# A helical minibinder against an Elusimicrobiota response regulatory domain

A lone arginine stood on a helix at one edge of the binding site on this target, a response regulatory domain-containing protein from Elusimicrobiota. Beside it lay a patch of leucines and a loop bearing a proline and a phenylalanine. All structures and binding outcomes described here were computed, with none measured in the laboratory.

Target sequence: MKKRILIVEDEASIIDLLTLVLTREGYEVFSCQTGRDAIATIKKVHPHLVILDVMLPGLDGASIVKIMSEDETLSSIPVIITSALVESEKLFSTHPQVKAFCSKPFVLTDFVAKAKQALGD

Starting binder, 91 residues: GKKLKRIIRRILKIINKFLDLIEENAENPAKDGNAIPVVKALLKKLDKEADDDDVPPEVKYLMITVKLQIEKHLEELLRRNRKKDDDDDDQ

In silico complex, binder last:
Amino acid sequence: MKKRILIVEDEASIIDLLTLVLTREGYEVFSCQTGRDAIATIKKVHPHLVILDVMLPGLDGASIVKIMSEDETLSSIPVIITSALVESEKLFSTHPQVKAFCSKPFVLTDFVAKAKQALGD
Amino acid sequence: GKKLKRIIRRILKIINKFLDLIEENAENPAKDGNAIPVVKALLKKLDKEADDDDVPPEVKYLMITVKLQIEKHLEELLRRNRKKDDDDDDQ
Repeated sequence: MKKRILIVEDEASIIDLLTLVLTREGYEVFSCQTGRDAIATIKKVHPHLVILDVMLPGLDGASIVKIMSEDETLSSIPVIITSALVESEKLFSTHPQVKAFCSKPFVLTDFVAKAKQALGD
Repeated sequence: GKKLKRIIRRILKIINKFLDLIEENAENPAKDGNAIPVVKALLKKLDKEADDDDVPPEVKYLMITVKLQIEKHLEELLRRNRKKDDDDDDQ
């Protein structure tokens, strides 16, 4: 069974790039373009990893991580944070659910390595 | 729109071909010199996309991200190929 990755990102071009790269690695990839829909989508998809942009319309990435950590059904799902703002890493440095931080623009080999590590691959 | 989707599709085709190339080259690294002109050609294709008409700002991060990957790999190929040339000079 392929492991499932959910990308929460409002820019379609970034979703398409990450979907291409992760699908090439053998993962099943899902996406969500708004923070407002993120929690419901996580519950529907049951992903093994969430790639989460910090700056989302509606509910921001920090709020989504907090909600996940407070929900017993979601608190074990590893999260990788993506952001164009390097300084935002400090917002997540103490969240055990956040396994990595990837600044934009991505080094794709580094991003893939971090995703594999978060999934235990 | 349609122009945005076409630009995204072309950029994704470039990165996909690049990823194919690096996987093939990884199986035969003695052929680094053969990969350099192909990687340079892919980078030129990407630069044409960046220079052609008004590039929508919506693809800015995509273009930067793809360019970073190709440039980083080209630098590594050039570094490895110079080392190879230095070793050949000892003969």

The binder used two helices. On helix 1, I8, L12 and I15 covered the target's S13, D16, L17 and L108, while N16, L19, D20 and E23 gathered around its arginine, R24. On helix 3, L62, I64, T65 and Q69 met the target's S13, L17, P105, F106 and L108. Each mutant was made from, and compared with, the best binder so far, called the working design.

## 1. L19E/T65L

The L19E/T65L mutant looked like a far worse binder than the starting design in the prediction. Binder L19 had rested against target R24, and T65 against target L17, F106 and L108. No reliable pose emerged for the mutant. Either the added charge or crowding by the larger leucine could have been responsible.

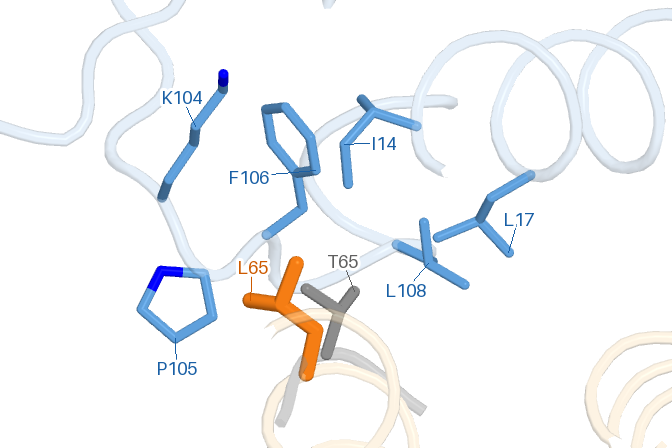
T65L overlaid on the earlier pose near target L17, F106 and L108, with the old side chain gray, the new one orange and target residues blue. Each close-up shows one of several predicted models, with close polar atoms joined by dashes; a bond that most other predictions lack is treated as absent in the text.

## 2. N16E/E23F

N16E/E23F was predicted to impair binding severely. Binder N16 had lain against target L20 and hydrogen-bonded to R24, whereas E16 only grazed the arginine. F23 exchanged a salt bridge to R24 for packing on target T109 and V112. The pose shifted, and binder I8 and L12 lost contacts with target S13, D16 and L17. Neither replacement could be blamed individually.

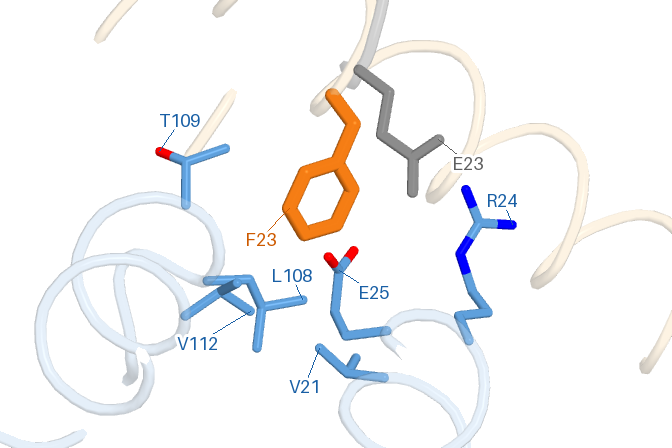
E23F near target R24, T109 and V112, with the old binder overlaid on the new pose.

## 3. L68K

The binder bearing L68K underperformed the working design in the model. L68, on helix 3, had only brushed target P105, F106 and V107. The lysine hydrogen-bonded to the P105 backbone and packed against V107, so the contacts alone did not explain the decline.

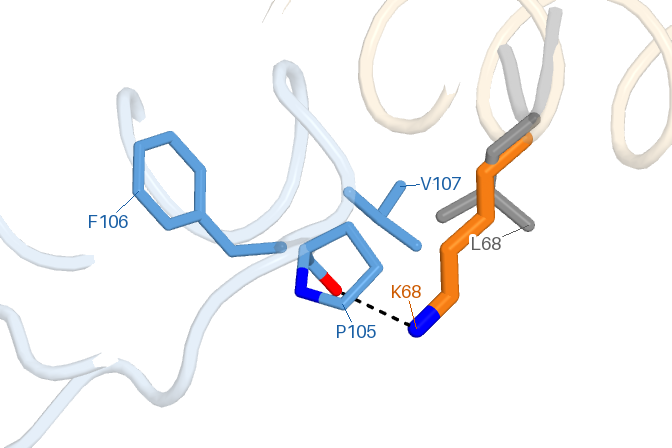
L68K beside target P105, F106 and V107.

## 4. E58K

The E58K mutant was predicted to be a worse binder. E58, on helix 3, had scarcely reached target E11 and S13. The lysine formed salt bridges with target E9 and D10 and packed on E11 and I14, but also approached the like charge of K104. Binder I64 lost target P105, and T65 lost L17 and L108, suggesting that the new ion pairs came at the expense of central packing.

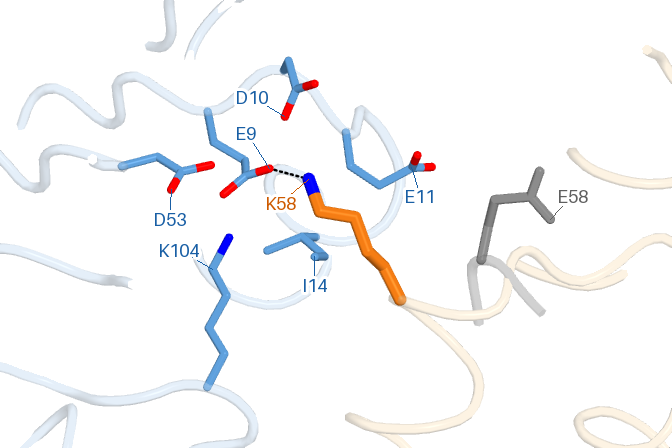
E58K near target E9, D10, E11 and K104, with the old binder overlaid on the new pose.

## 5. E23I/L62A

E23I/L62A probably impaired binding greatly, according to the model, which found no dependable pose. The pair removed binder E23's salt bridge to target R24 and shortened L62, which had covered target S13 and L17. Exposing that nonpolar patch was a plausible cost, although the two replacements were not separated.

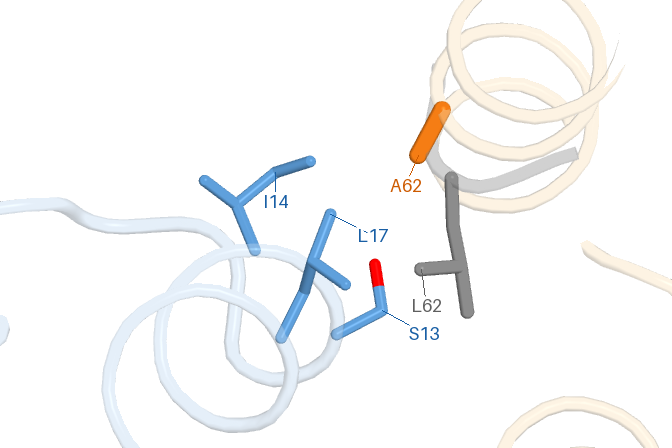
L62A near target S13, I14 and L17, with the mutant overlaid on the earlier pose.

## 6. Q69W

The binder bearing Q69W fell far below the working design in predicted binding. Its glutamine had packed on target L108 and hydrogen-bonded to that residue's backbone. With tryptophan, no convincing complex formed, perhaps because the rigid ring was too large to sit so near the target's main chain.

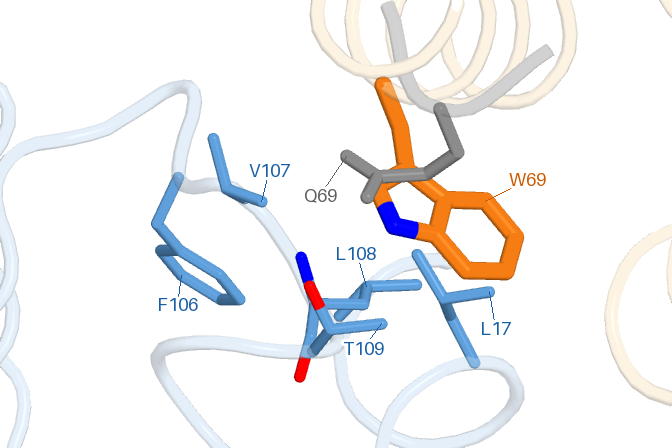
Q69W beside target F106, V107, L108 and T109.

## 7. L68A

The L68A mutant looked like a much worse binder in the computation. Alanine kept no consistent contact with the target. The leucine had touched target P105, F106 and V107 only lightly, so the size of the loss suggested a role in seating helix 3 that its contacts understated.

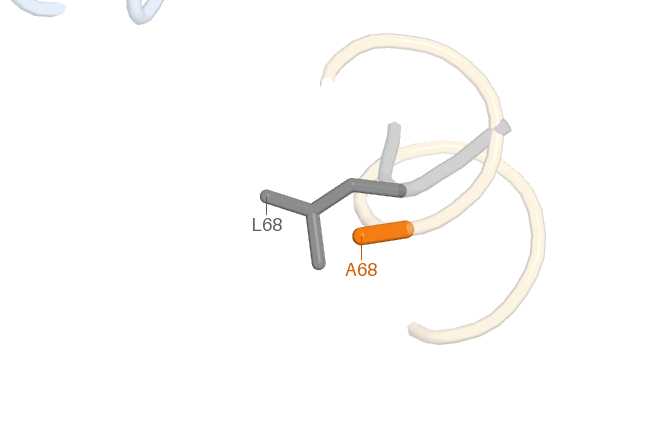
L68A with the old binder overlaid on the new pose and no target residue near enough to draw.

## 8. I64A

I64A was predicted to improve binding and entered the working design. Like the isoleucine, the alanine packed on target P105. Binder L68 now packed on target F106, and Q69 gained packing and a hydrogen bond with T109. The smaller side chain apparently let helix 3 settle more closely against the loop.

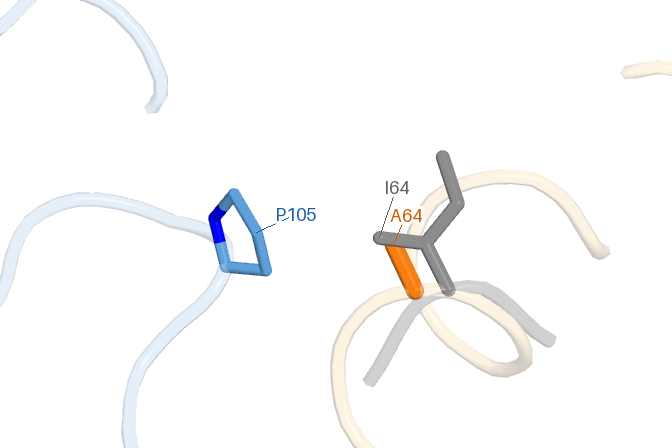
I64A against target P105.

## 9. L68F

The binder bearing L68F underperformed the new working design in the prediction. Leucine had covered target P105, F106 and V107, while phenylalanine reached only P105 and V107. Binder Y61 and Q69 found new contacts, but A64 lost target P105, Y61 lost A84, and E58 lost a backbone hydrogen bond with S13. The ring may have propped the helix out of place.

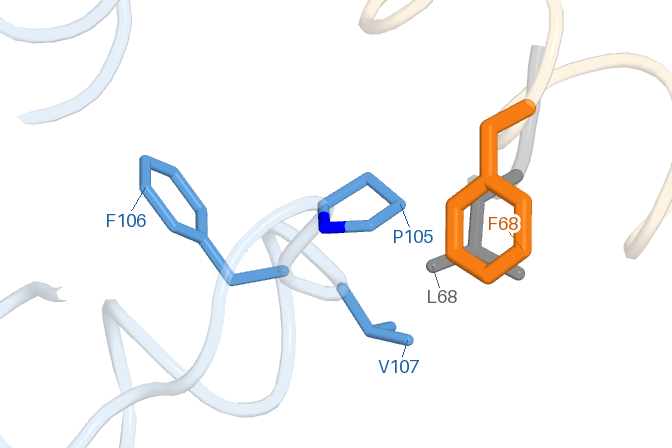
L68F beside target P105, F106 and V107.

## 10. L68K

L68K, now combined with A64, looked far worse than the working design in modelled binding. It replaced the leucine lying across target P105, F106 and V107, and no reliable pose remained. In this arrangement of helix 3, a flexible, charged side chain seemed a poor substitute for that packing.

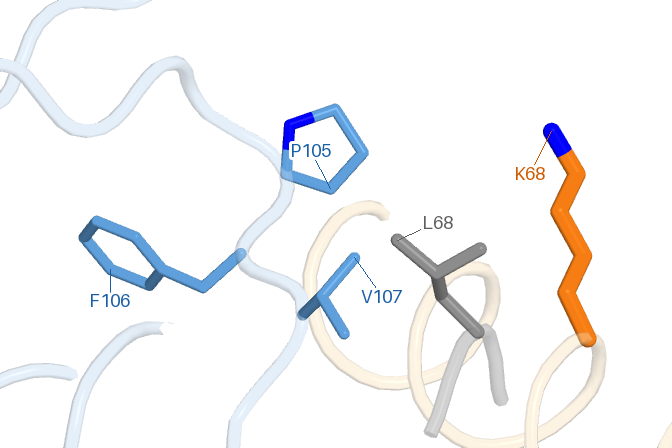
L68K near target P105, F106 and V107.

## 11. T65S

T65S was predicted to weaken binding sharply. Binder T65 had packed on target L17, F106 and L108. Serine, one methyl group smaller, instead touched P105 and hydrogen-bonded to the F106 backbone. Contacts rearranged elsewhere, with binder I15 trading target L108 for L20, and E58 and Y61 losing S13 and A84. With these neighbors, the new bond apparently could not repay the lost packing.

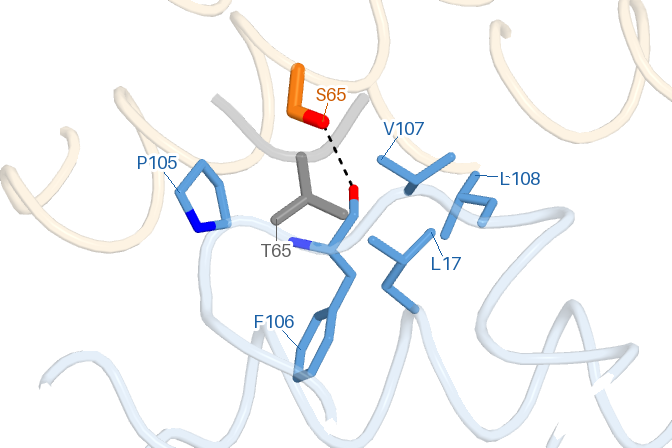
T65S among target L17, P105, F106 and L108.

## 12. N16L/T65S

The binder bearing N16L/T65S greatly underperformed the working design in the model and had no trustworthy pose. Leucine could not supply binder N16's hydrogen bond to target R24, and serine lacked the threonine's methyl group. Since T65S had fared badly alone, the effect of N16L remained unclear.

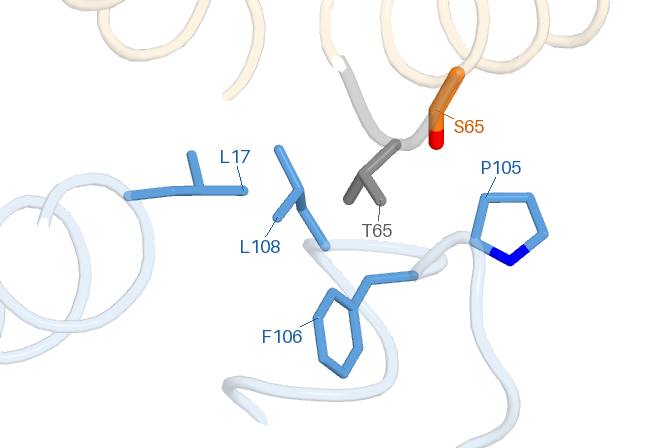
T65S near target L17, P105, F106 and L108.

## 13. T65S/Q69S

The T65S/Q69S mutant looked like a better binder in the prediction and became the working design. S65 packed on target P105 and F106 and hydrogen-bonded to the F106 backbone. Q69 had bonded to target L108 and T109, whereas S69 bonded to the backbones of F106 and L108 and still packed on L108. Binder Y61 gained target I14 and P105, although L68 lost F106.

Shortening residue 69 thus turned an unfavorable S65 mutant into a favorable one, perhaps by letting both hydroxyls reach the target's main chain together. Q69S was not tested alone.

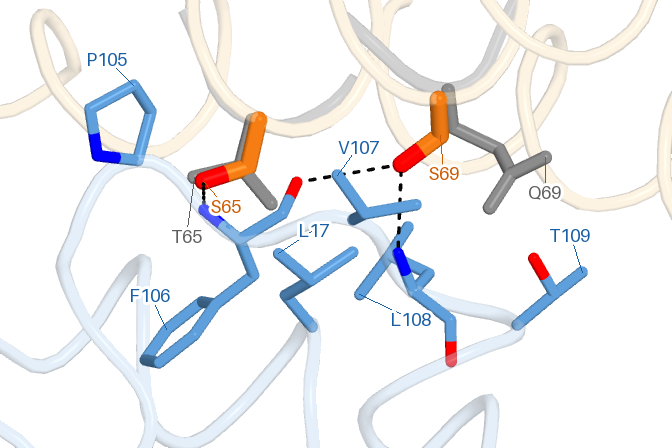
T65S/Q69S along target P105, F106, V107 and L108.

## 14. I15V

I15V was predicted to strengthen binding and was carried forward. On helix 1, the isoleucine had been touching target L108, while valine packed on L17 and L20. The shorter branched side chain presumably fitted better against these two leucines of the target's helix.

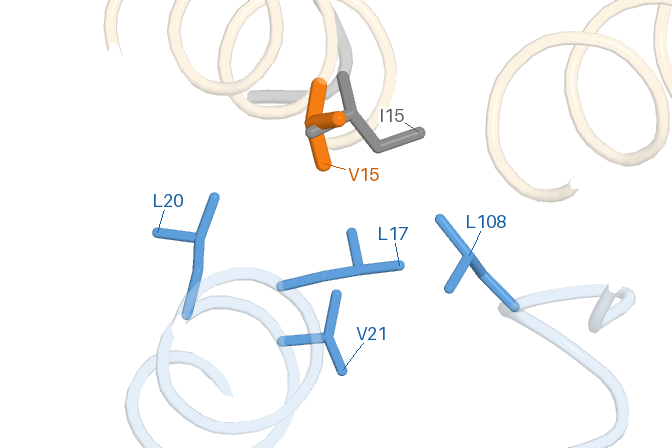
I15V among target L17, L20, V21 and L108.

## 15. E58A/L68K

The binder bearing E58A/L68K performed like the working design in the model and was not adopted. A58 retained the backbone hydrogen bond with target S13. K68 preserved the leucine's packing on target P105 and V107 and added a hydrogen bond to the P105 backbone. Lysine's earlier penalty therefore depended on context, though either E58A or the intervening replacements could have offset it.

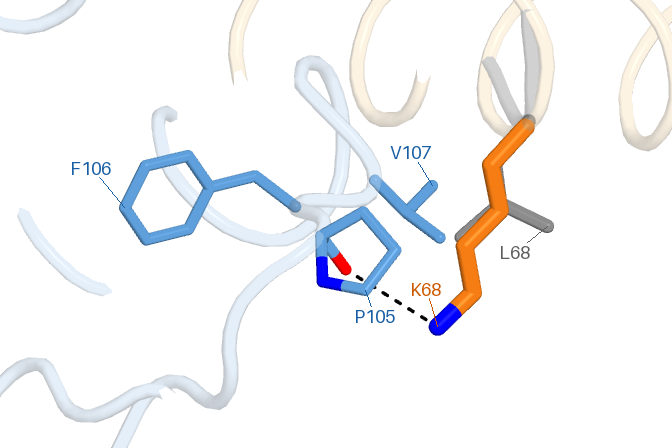
L68K against target P105, F106 and V107.

## 16. L12R/E23D

The L12R/E23D mutant was predicted to bind far worse. Binder L12 had covered target D16, L17 and L20. Arginine formed a salt bridge with D16 and kept L20 but left L17, while D23 maintained the salt bridge to target R24. Binder I8 lost target S13 and D16, and E58 lost its bond with S13. The disrupted packing pointed toward L12R, although it was not isolated.

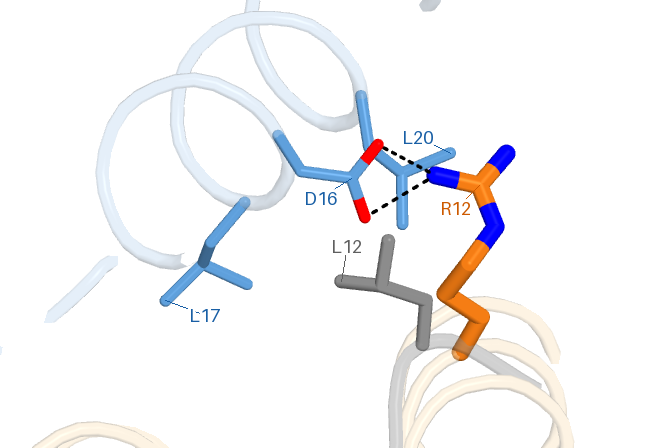
L12R beside target D16, L17 and L20.

## 17. E23A

E23A probably made no difference to binding, by the model's estimate, and was not kept. Binder E23 had paired with target R24 but also lay near the like charge of E25. Alanine made no lasting contact, so attraction and repulsion may have roughly cancelled.

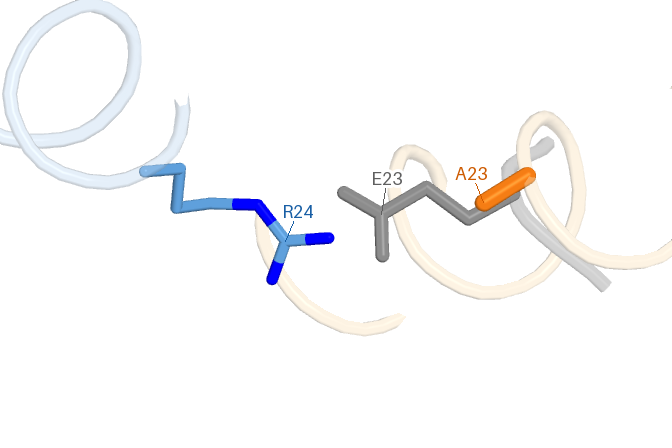
E23A near target R24.

## What the target favored

The best design was that of mutant 14, carrying I15V/I64A/T65S/Q69S. Its predicted binding was far better than that of the start, and its interface was modelled with confidence.

Final sequence: GKKLKRIIRRILKIVNKFLDLIEENAENPAKDGNAIPVVKALLKKLDKEADDDDVPPEVKYLMASVKLSIEKHLEELLRRNRKKDDDDDDQ

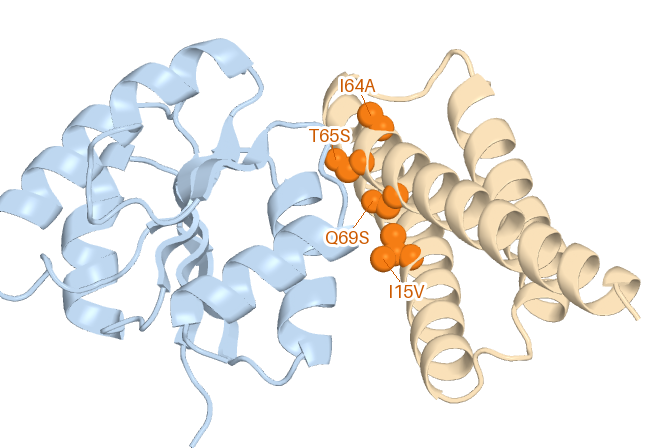
The final complex, with the target pale blue, the binder pale orange and side chains differing from the start as orange spheres.

On binder helix 3, the predictions favored small side chains facing the target's P105–L108 stretch: alanine at 64 against the proline, and serines at 65 and 69 bonding to exposed backbone. S65 paid off only alongside S69. Leucine remained the most dependable choice at 68, flanked by Y61 on target I14, A84, K104 and P105, and by K72 paired with target D110.

The target's L17 and L20 favored aliphatic cover, supplied by binder L12, V15 and L62, with valine preferred to isoleucine at 15. Binder N16, L19 and D20 surrounded target R24, while the additional salt bridge from E23 appeared dispensable. Support for L12, N16, L19 and L62 came only from contacts and double mutants, and D20 was never varied.

The predictions argued against aromatic bulk at binder positions 68 and 69, alanine at 68, and new salt bridges, such as those from K58 or R12, that came with a loss of existing packing.